Designing a minibinder against a halobacterial Mut7-C RNase domain protein

The target is a Mut7-C RNase domain-containing protein from Halobacteria, shown here in what may be one domain of the whole.

Target sequence: MPTEGSADDDEPTADGETPRVLLDVMCGKLATYLRMCGYDAAYALDRGIEDDDRLLSLAADEERTLITRDRELAARAADAVLLTERDVLDQLRELAAAGYPVALADEPTRCGACNGRVERVDSEGGDDGDDADPPEYVPNDRRPAWRCRDCGRWFWKGGHWESVAERLAEV

The binder is an 81-residue miniprotein with this starting sequence: QSRLERLRRKLLRREYRRARAERDGYFPPGEDDDDEDFELFEEYSEEDFEQLARVSGNPEFIRRMLRIYRKYLRYQQRQQQ

Structure prediction before any mutation:
């Protein structure tokens, strides 16, 4: 018997879990912000998709809420959020008002680039092969780092992370 | 200055900001700067982006912008109805 039940897959709520979302082509910056907030946030162009019918099919197949600025597309989706603002902070306020929490995660869990899961890498105690040699651009100052399990990119909490935290505090 | 040169400069500034974010530990972009993109799409034509892509050192970035621009044009057409 599988460990997950059918109720776990049907309609996750914000009560301890965030909804899975699909961002339309025009919402790419928002996808990165939502990934930093811990969402499983797929982005249309990462999947090579811009056609409306394919977007709707993907959203249905993967049980994702479609997030779009296109009123006609949102009306066709089984589950959608229509955004009316162009600025990403205003879009985050629209999402918060619609019941989608927008708080920066204490520990990164999602890759901002590809939506893969990230895992923490110990800089001092790790000597386990491929993870022992981060690229030159990763700081070598003992701060925590994370690496995406899917695309292999490295991340850490730097100035940009702090800037996003400040911006999200205004939401 | 020409229109194309102004577009080139705006796109170079955007790429510079992205490179700075990566240096500062930002998760690398799977995203575009949507609000600046819309201003560019309202000021420049599809042909301007295509012409820039032919002479650009980073044509992949320009082609990604074109895919977004084409979706924006469809969105505008629907809003006029």
């Amino acid at each position: 018997m599988p460990t997950e039940g059918s109720a776990d897959d049907d309609e996750p709520t914000a009560d301890g879990e965030t909804p899975r979302v699909l961002l339309d082509v025009m919402c790419g910056k928002l996808a990165t912000y939502l990934r930093m907030c811990g969402y499983d946030a797929a982005y249309a162009l990462d999947r090579g998709i811009e056609d409306d019918d394919r977007l709707l099919s993907l959203a249905a197949d993967e049980e994702r809420t479609l997030i779009t600025r296109d009123r006609e597309l949102a009306a066709r989706a089984a589950d959608a959020v229509l955004l009316t603002e162009r600025d990403v902070l205003d879009q985050l306020r629209e999402l918060a008002a619609a019941g989608y929490p927008v708080a920066l995660a204490d520990e990164p869990t999602r890759c901002g680039a590809c939506n893969g899961r990230v895992e923490r890498v110990d800089s001092e105690g790790g000597d386990d092969g491929d993870d022992a040699d981060p690229p030159e651009y990763v700081p070598n100052d003992r701060r925590p780092a994370w690496r995406c399990r899917d695309c292999g990119r490295w991340f850490w909490k730097g100035g940009h992370w702090e800037s996003v935290a400040e911006r999200l505090a205004e939401v | 200055q020409s229109r194309l040169e102004r577009l080139r400069r705006k796109l170079l500034r955007r790429e510079y900001r992205r490179a700075r974010a990566e240096r500062d530990g930002y998760f690398p972009p799977g995203e575009d700067d949507d609000d600046e993109d819309f201003e560019l799409f309202e000021e420049y034509s599809e042909e301007d982006f295509e012409q820039l892509a032919r002479v650009s050192g980073n044509p992949e970035f320009i082609r990604r912008m074109l895919r977004i621009y084409r979706k924006y044009l469809r969105y505008q057409q629907r809003q006029q109805q």

The site includes the target's hydrophobic V25, M26 and L45, its acidic D46, E50, D52, D70 and E72, and its basic K29 and R86. It also takes in M36, F155, W156, H160 and W161. Initially, the binder meets it with its second and fourth helices and a loop. All structures and changes in binding described here are computed predictions, and none has been checked by measurement.

1. What does P29->I + D34->S do to the starting design? The binder's P29 has no steady contact, and its D34 only grazes the target's M26, K29 and L30. Predicted binding is about the same, so neither mutation is kept. I29 brushes the target's T32 and S34 rests against its K29, while the binder's Q79 loses a hydrogen bond to the target's R71. These small gains and losses may cancel.

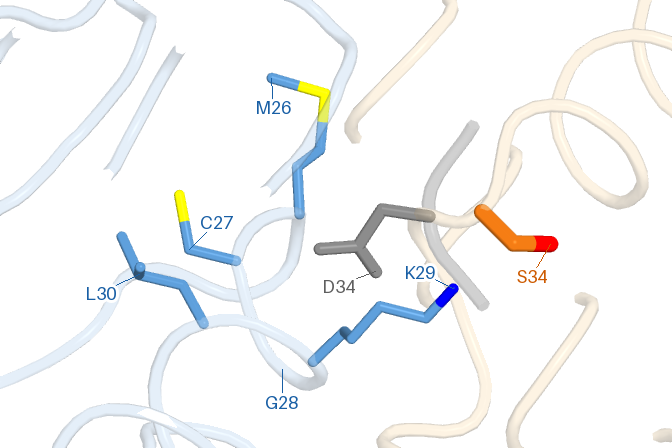
D34->S near the target's M26, K29 and L30, with the old side chain gray, the new one orange and target residues blue. The close-ups each come from a single predicted structure, whose polar contacts are dashed; the text goes by what most predictions agree on, which may be fewer bonds.

2. How does the binder respond to A21->E + R64->Q? A21, in its first helix, lightly touches the target's H160, while R64, in its fourth, lies against the target's L45 and forms a salt bridge with D46. The pair is predicted to diminish binding and is dropped. No reliable pose emerges. Glutamine cannot form that salt bridge, which is a plausible cause, but the new glutamate could also be responsible.

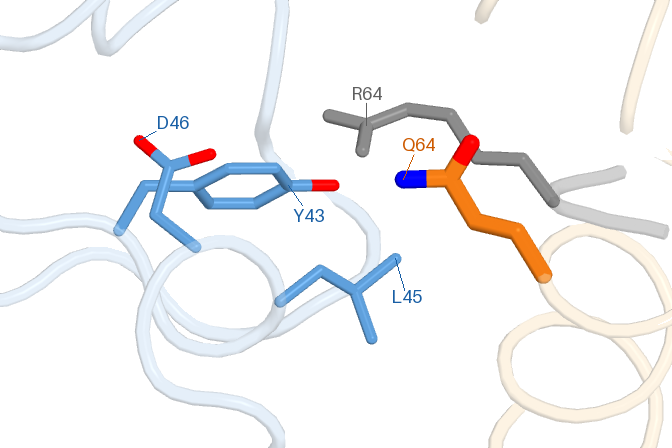
R64->Q beside the target's Y43, L45 and D46.

3. What about Q79->Y, near the binder's C terminus, where the glutamine hydrogen-bonds to the target's R71? This mutation is expected to hurt, and the starting design stays. The candidate has no dependable pose to inspect. Since the first candidate loses the same bond without penalty, the bulky ring may be the greater problem.

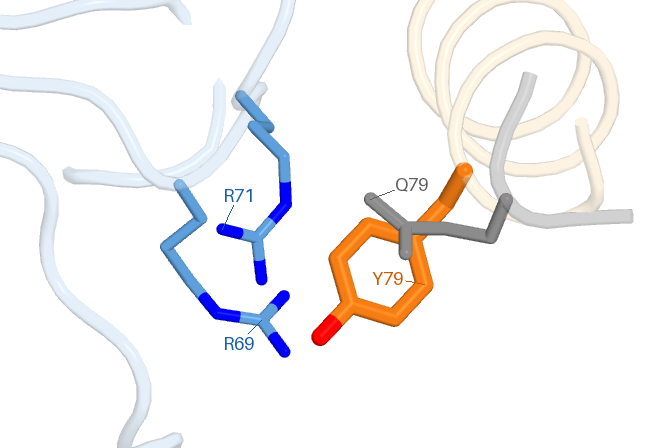
Q79->Y with the target's R69 and R71.

4. What follows from D33->F, which replaces a binder loop aspartate paired with the target's K29? Predicted binding is weaker, so the aspartate remains. The binder can no longer be placed with confidence. The likely reason is that a greasy ring offers the lysine no opposite charge.

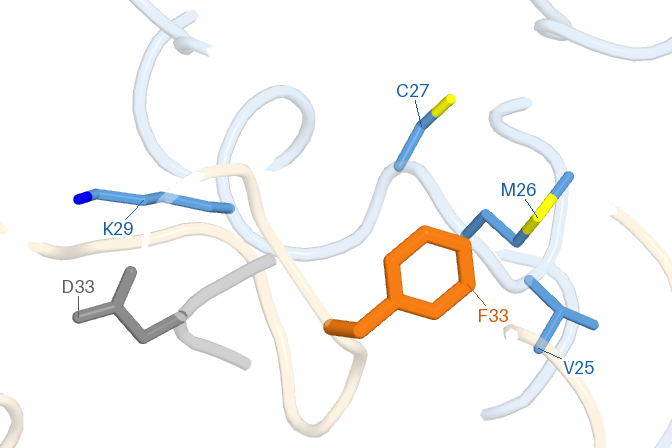
D33->F near the target's V25, M26 and K29, with the variant laid onto the earlier pose.

5. How does F27->M + Y72->F fare? The binder's loop residue F27 nestles among the target's M36, P108, G112, F155 and W161, and Y72, in the fourth helix, leans on the target's M26. The pair is predicted to be tolerated but brings no gain and is not kept. M27 lies against the target's T32 instead, while F72 still meets M26. Apparently neither the ring at 27 nor the hydroxyl at 72 is essential.

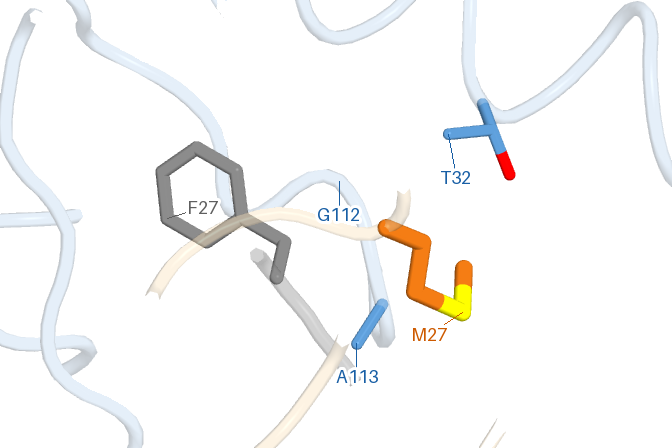
F27->M near the target's T32, G112 and A113, with the old binder laid onto the new pose.

6. And F27->V alone, putting a small branched side chain in place of the ring that meets the target's M36, F155 and W161? The modelled interface is about as good as before, and the starting design stands. V27 also settles against the target's T32. The phenylalanine seems to contribute less than its contacts suggest.

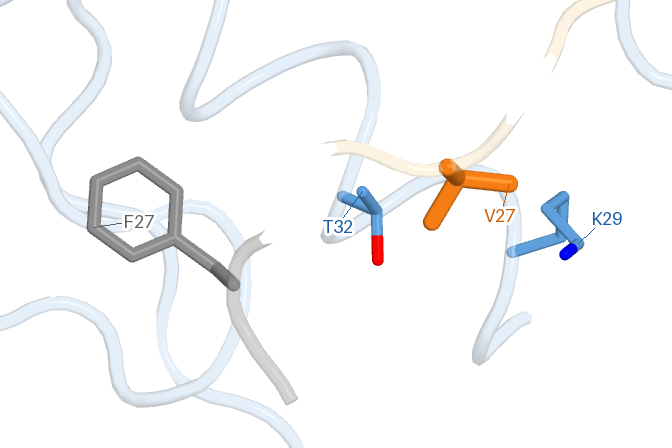
F27->V by the target's K29 and T32, with the old binder laid onto the new pose.

7. What comes of F27->G + Y75->F? This removes that same ring entirely, along with the hydroxyl of Y75, a fourth-helix residue lying on the target's M26, R69 and D70. The modelled interface improves, and this becomes the best design so far. G27 only skims the target's H160, and F75 keeps the tyrosine's partners. Glycine may let the loop bend differently, or phenylalanine may be easier to bury, but neither mutation is tested alone.

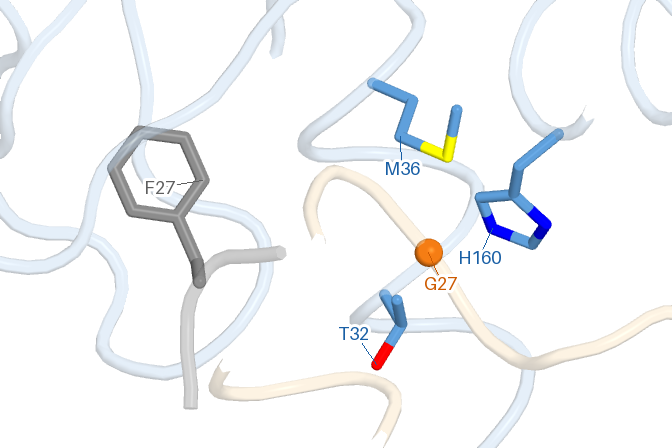
F27->G near the target's T32, M36 and H160, with the old binder laid onto the new pose.

8. What happens with R78->K? This fourth-helix arginine forms salt bridges with the target's D52 and D70 and presses against D70 and E72. Predicted binding hardly moves, so arginine stays. K78 gives up the packing but keeps the salt bridges, suggesting that charge is what matters in this acidic patch.

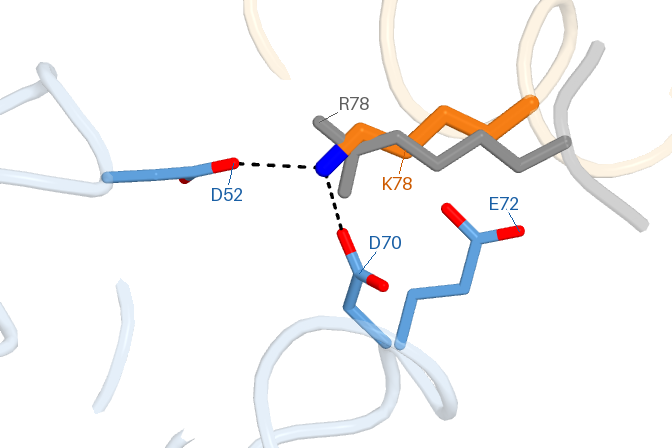
R78->K facing the target's D52, D70 and E72.

9. What is the effect of Y26->T, at a binder loop position that now rests on the target's M36 and W161? It is predicted to be tolerated, without an advantage that would carry it forward. T26 just reaches the target's W156 and H160. In this version of the loop, the tyrosine appears to add little.

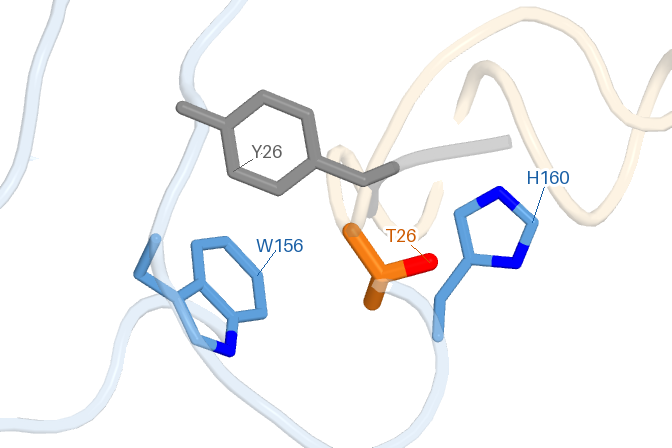
Y26->T near the target's W156 and H160, with the old binder laid onto the new pose.

10. How does R78->Y compare, setting an aromatic ring where arginine meets the target's D52, D70 and E72? It is predicted to be severely damaging and is discarded. No trustworthy pose is found. Unlike lysine, tyrosine cannot balance the clustered negative charges, and its rigid ring may fit poorly among them.

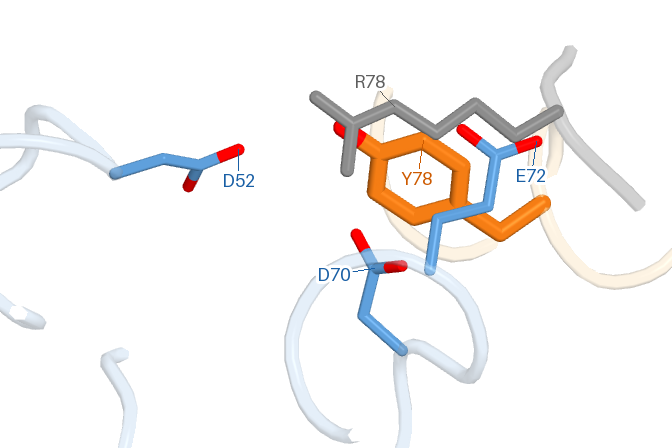
R78->Y at the target's D52, D70 and E72, with the variant laid onto the earlier pose.

11. Where does R78->Q fall, with a neutral, polar side chain replacing the arginine that bridges to the target's D52 and D70? It is predicted to diminish binding, so arginine again stays. Q78 hydrogen-bonds to the target's D70 and the backbone of its R71. The pose shifts: the binder's R74 takes up salt bridges with D52 and D70, while its R64 leaves the target's L45 and D46. Together, the substitutions at 78 suggest that hydrogen bonding cannot fully replace a positive charge there.

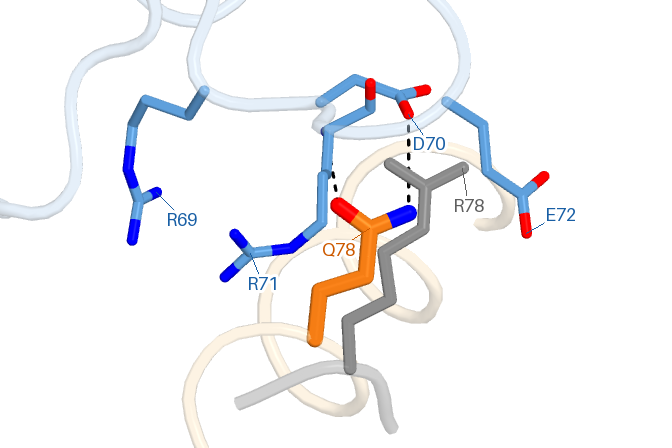
Q78 from R78->Q beside the target's D70, R71 and E72, with the old binder laid onto the new pose.

12. What does G30->P bring to the binder's loop, where the glycine makes only glancing contact with the target's H160? It is predicted to boost binding and joins the best design so far. P30 sits against the target's R167, and the binder's D24 now meets the target's H160. The binder's Y26 gains contact with the target's T32 and a hydrogen bond to the backbone of R110. Replacing flexible glycine probably steadies the loop in a shape that seats its neighbours better.

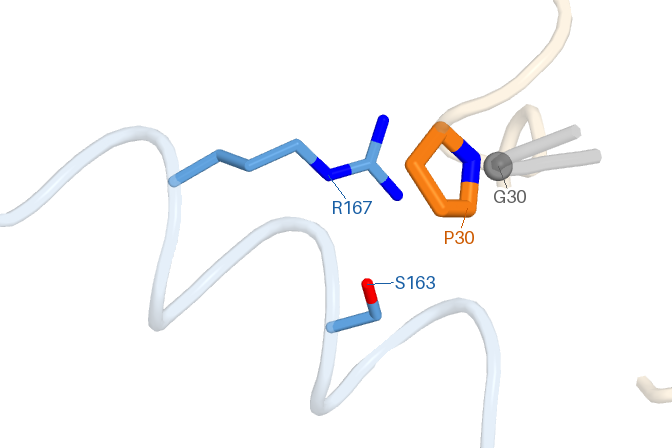
G30->P next to the target's S163 and R167.

13. What about D24->A + Y26->S in this loop? The binder's D24 lies on the target's H160 and shares a backbone hydrogen bond with it. The binder's Y26 is now enclosed by the target's T32, M36, P108, G112, F155 and W161, with hydrogen bonds to the backbone of R110, G112, W156 and W161. The modelled interface deteriorates, and the pair is set aside. A24 and S26 scarcely reach the target, and the binder's P28 loses hold of the target's V164 and R167. Tyrosine, dispensable in the earlier loop, may have become an anchor, although this pair cannot separate the mutations.

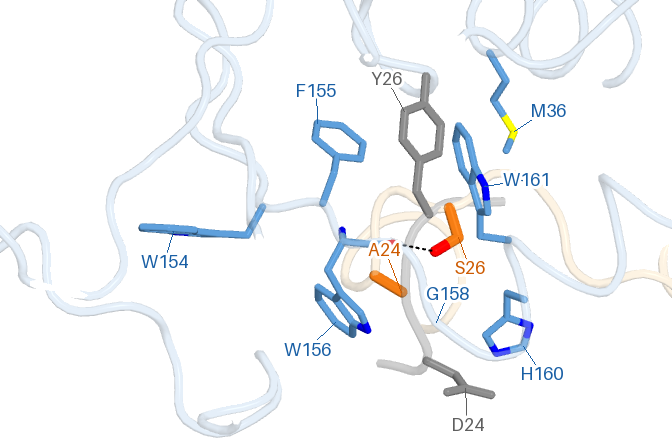
D24->A + Y26->S near the target's M36, F155, W156, H160 and W161.

14. What does the charge reversal E39->R do in the binder's second helix, where the glutamate is only in fleeting contact with the target's R86? It is expected neither to help nor to hurt, and is not adopted. R39 stays just as distant from R86, probably too peripheral for its charge to matter.

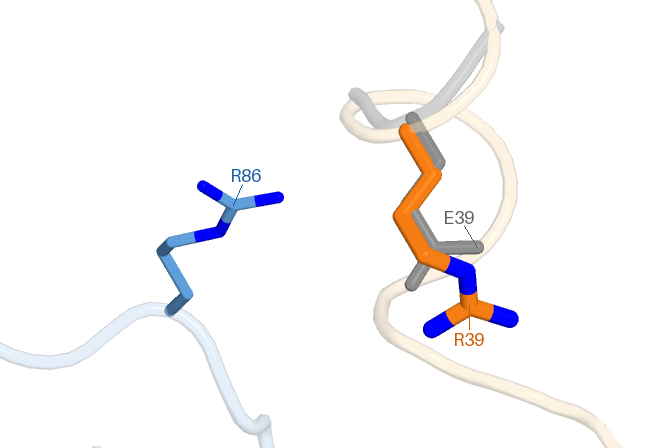
E39->R near the target's R86.

15. How does G25->I play out, adding a branched side chain where the binder's loop brushes the target's W156 and H160? Predicted binding is much weaker, and glycine is retained. I25 does pack against the target's F155, but the binder's Y26 loses the target's T32 and P108 and its hydrogen bond to R110. Isoleucine probably crowds the loop or restricts its bend, partly unseating the tyrosine.

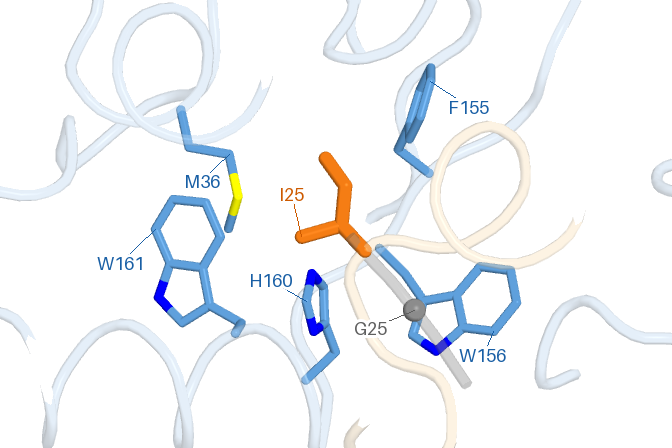
G25->I among the target's M36, F155, W156, H160 and W161.

16. What results from P30->D + D35->K? The binder's P30 rests on the target's R167, and its second-helix D35 forms a salt bridge with the target's R86 while lying near the like-charged D87. Predicted binding is essentially unchanged, so the pair is not kept. D30 hydrogen-bonds to the target's S163, K35 lies along R86 and D87, and the binder's D32 gains a salt bridge with the target's K29. These may offset the lost contacts, and proline is evidently not the only workable replacement for glycine at 30.

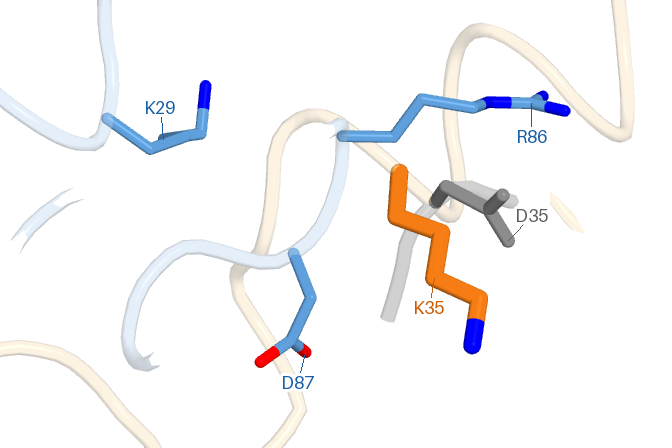
D35->K with the target's K29, R86 and D87.

17. What does D24->A + E31->D yield? In the binder's loop, D24 has its packing and backbone bond with the target's H160, while E31 has no lasting contact. The combination is predicted to be advantageous and is kept. A24 only grazes the target's W156 and H160, D31 makes no steady contact, and the binder's D35 is no longer close to the target's D87. That may ease repulsion, but the contacts do not clearly explain the gain, and neither mutation can claim it alone. The result does make Y26->S the likelier cause of the earlier loss with D24->A + Y26->S.

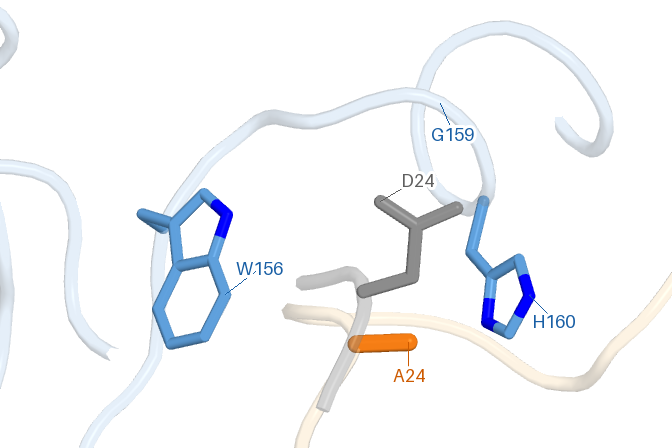
D24->A near the target's W156, G159 and H160.

This last candidate is the best overall, carrying D24->A + F27->G + G30->P + E31->D + Y75->F. Its predicted binding is far stronger than that of the starting design, and its interface is modelled with confidence.

Final sequence: QSRLERLRRKLLRREYRRARAERAGYGPPPDDDDDEDFELFEEYSEEDFEQLARVSGNPEFIRRMLRIYRKYLRFQQRQQQ

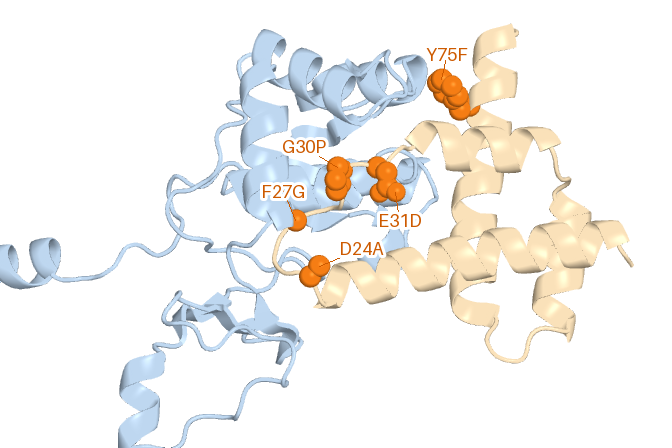
The final complex, with the target pale blue, the binder pale orange and side chains that differ from the start as orange spheres.

What does this target want from a binder? Along the fourth helix, the predictions favor positive charges facing the target's acids. The evidence is clearest at binder position 78, where arginine or lysine suits the target's D52 and D70. The binder's R64, R67, K71 and R74 also form salt bridges, though none is tested alone. Between them, the binder's I68 and aromatic rings at 72 and 75 cover the target's hydrophobic V25, M26 and L45. In the second helix, the binder's D35, F38 and E42 meet the target's R86.

In the binder's loop, the predictions favor tyrosine at 26, seated among the target's M36, F155 and W161, with glycine on either side. Proline at 30 appears to support this arrangement, in which the binder's P28 and P29 hydrogen-bond through their backbone to the target's R167. The changes to avoid, according to the predictions, are a neutral residue at binder position 78, a bulky one at 25, an aromatic ring at 33 or 79, and probably a small one at 26 once the tyrosine is seated.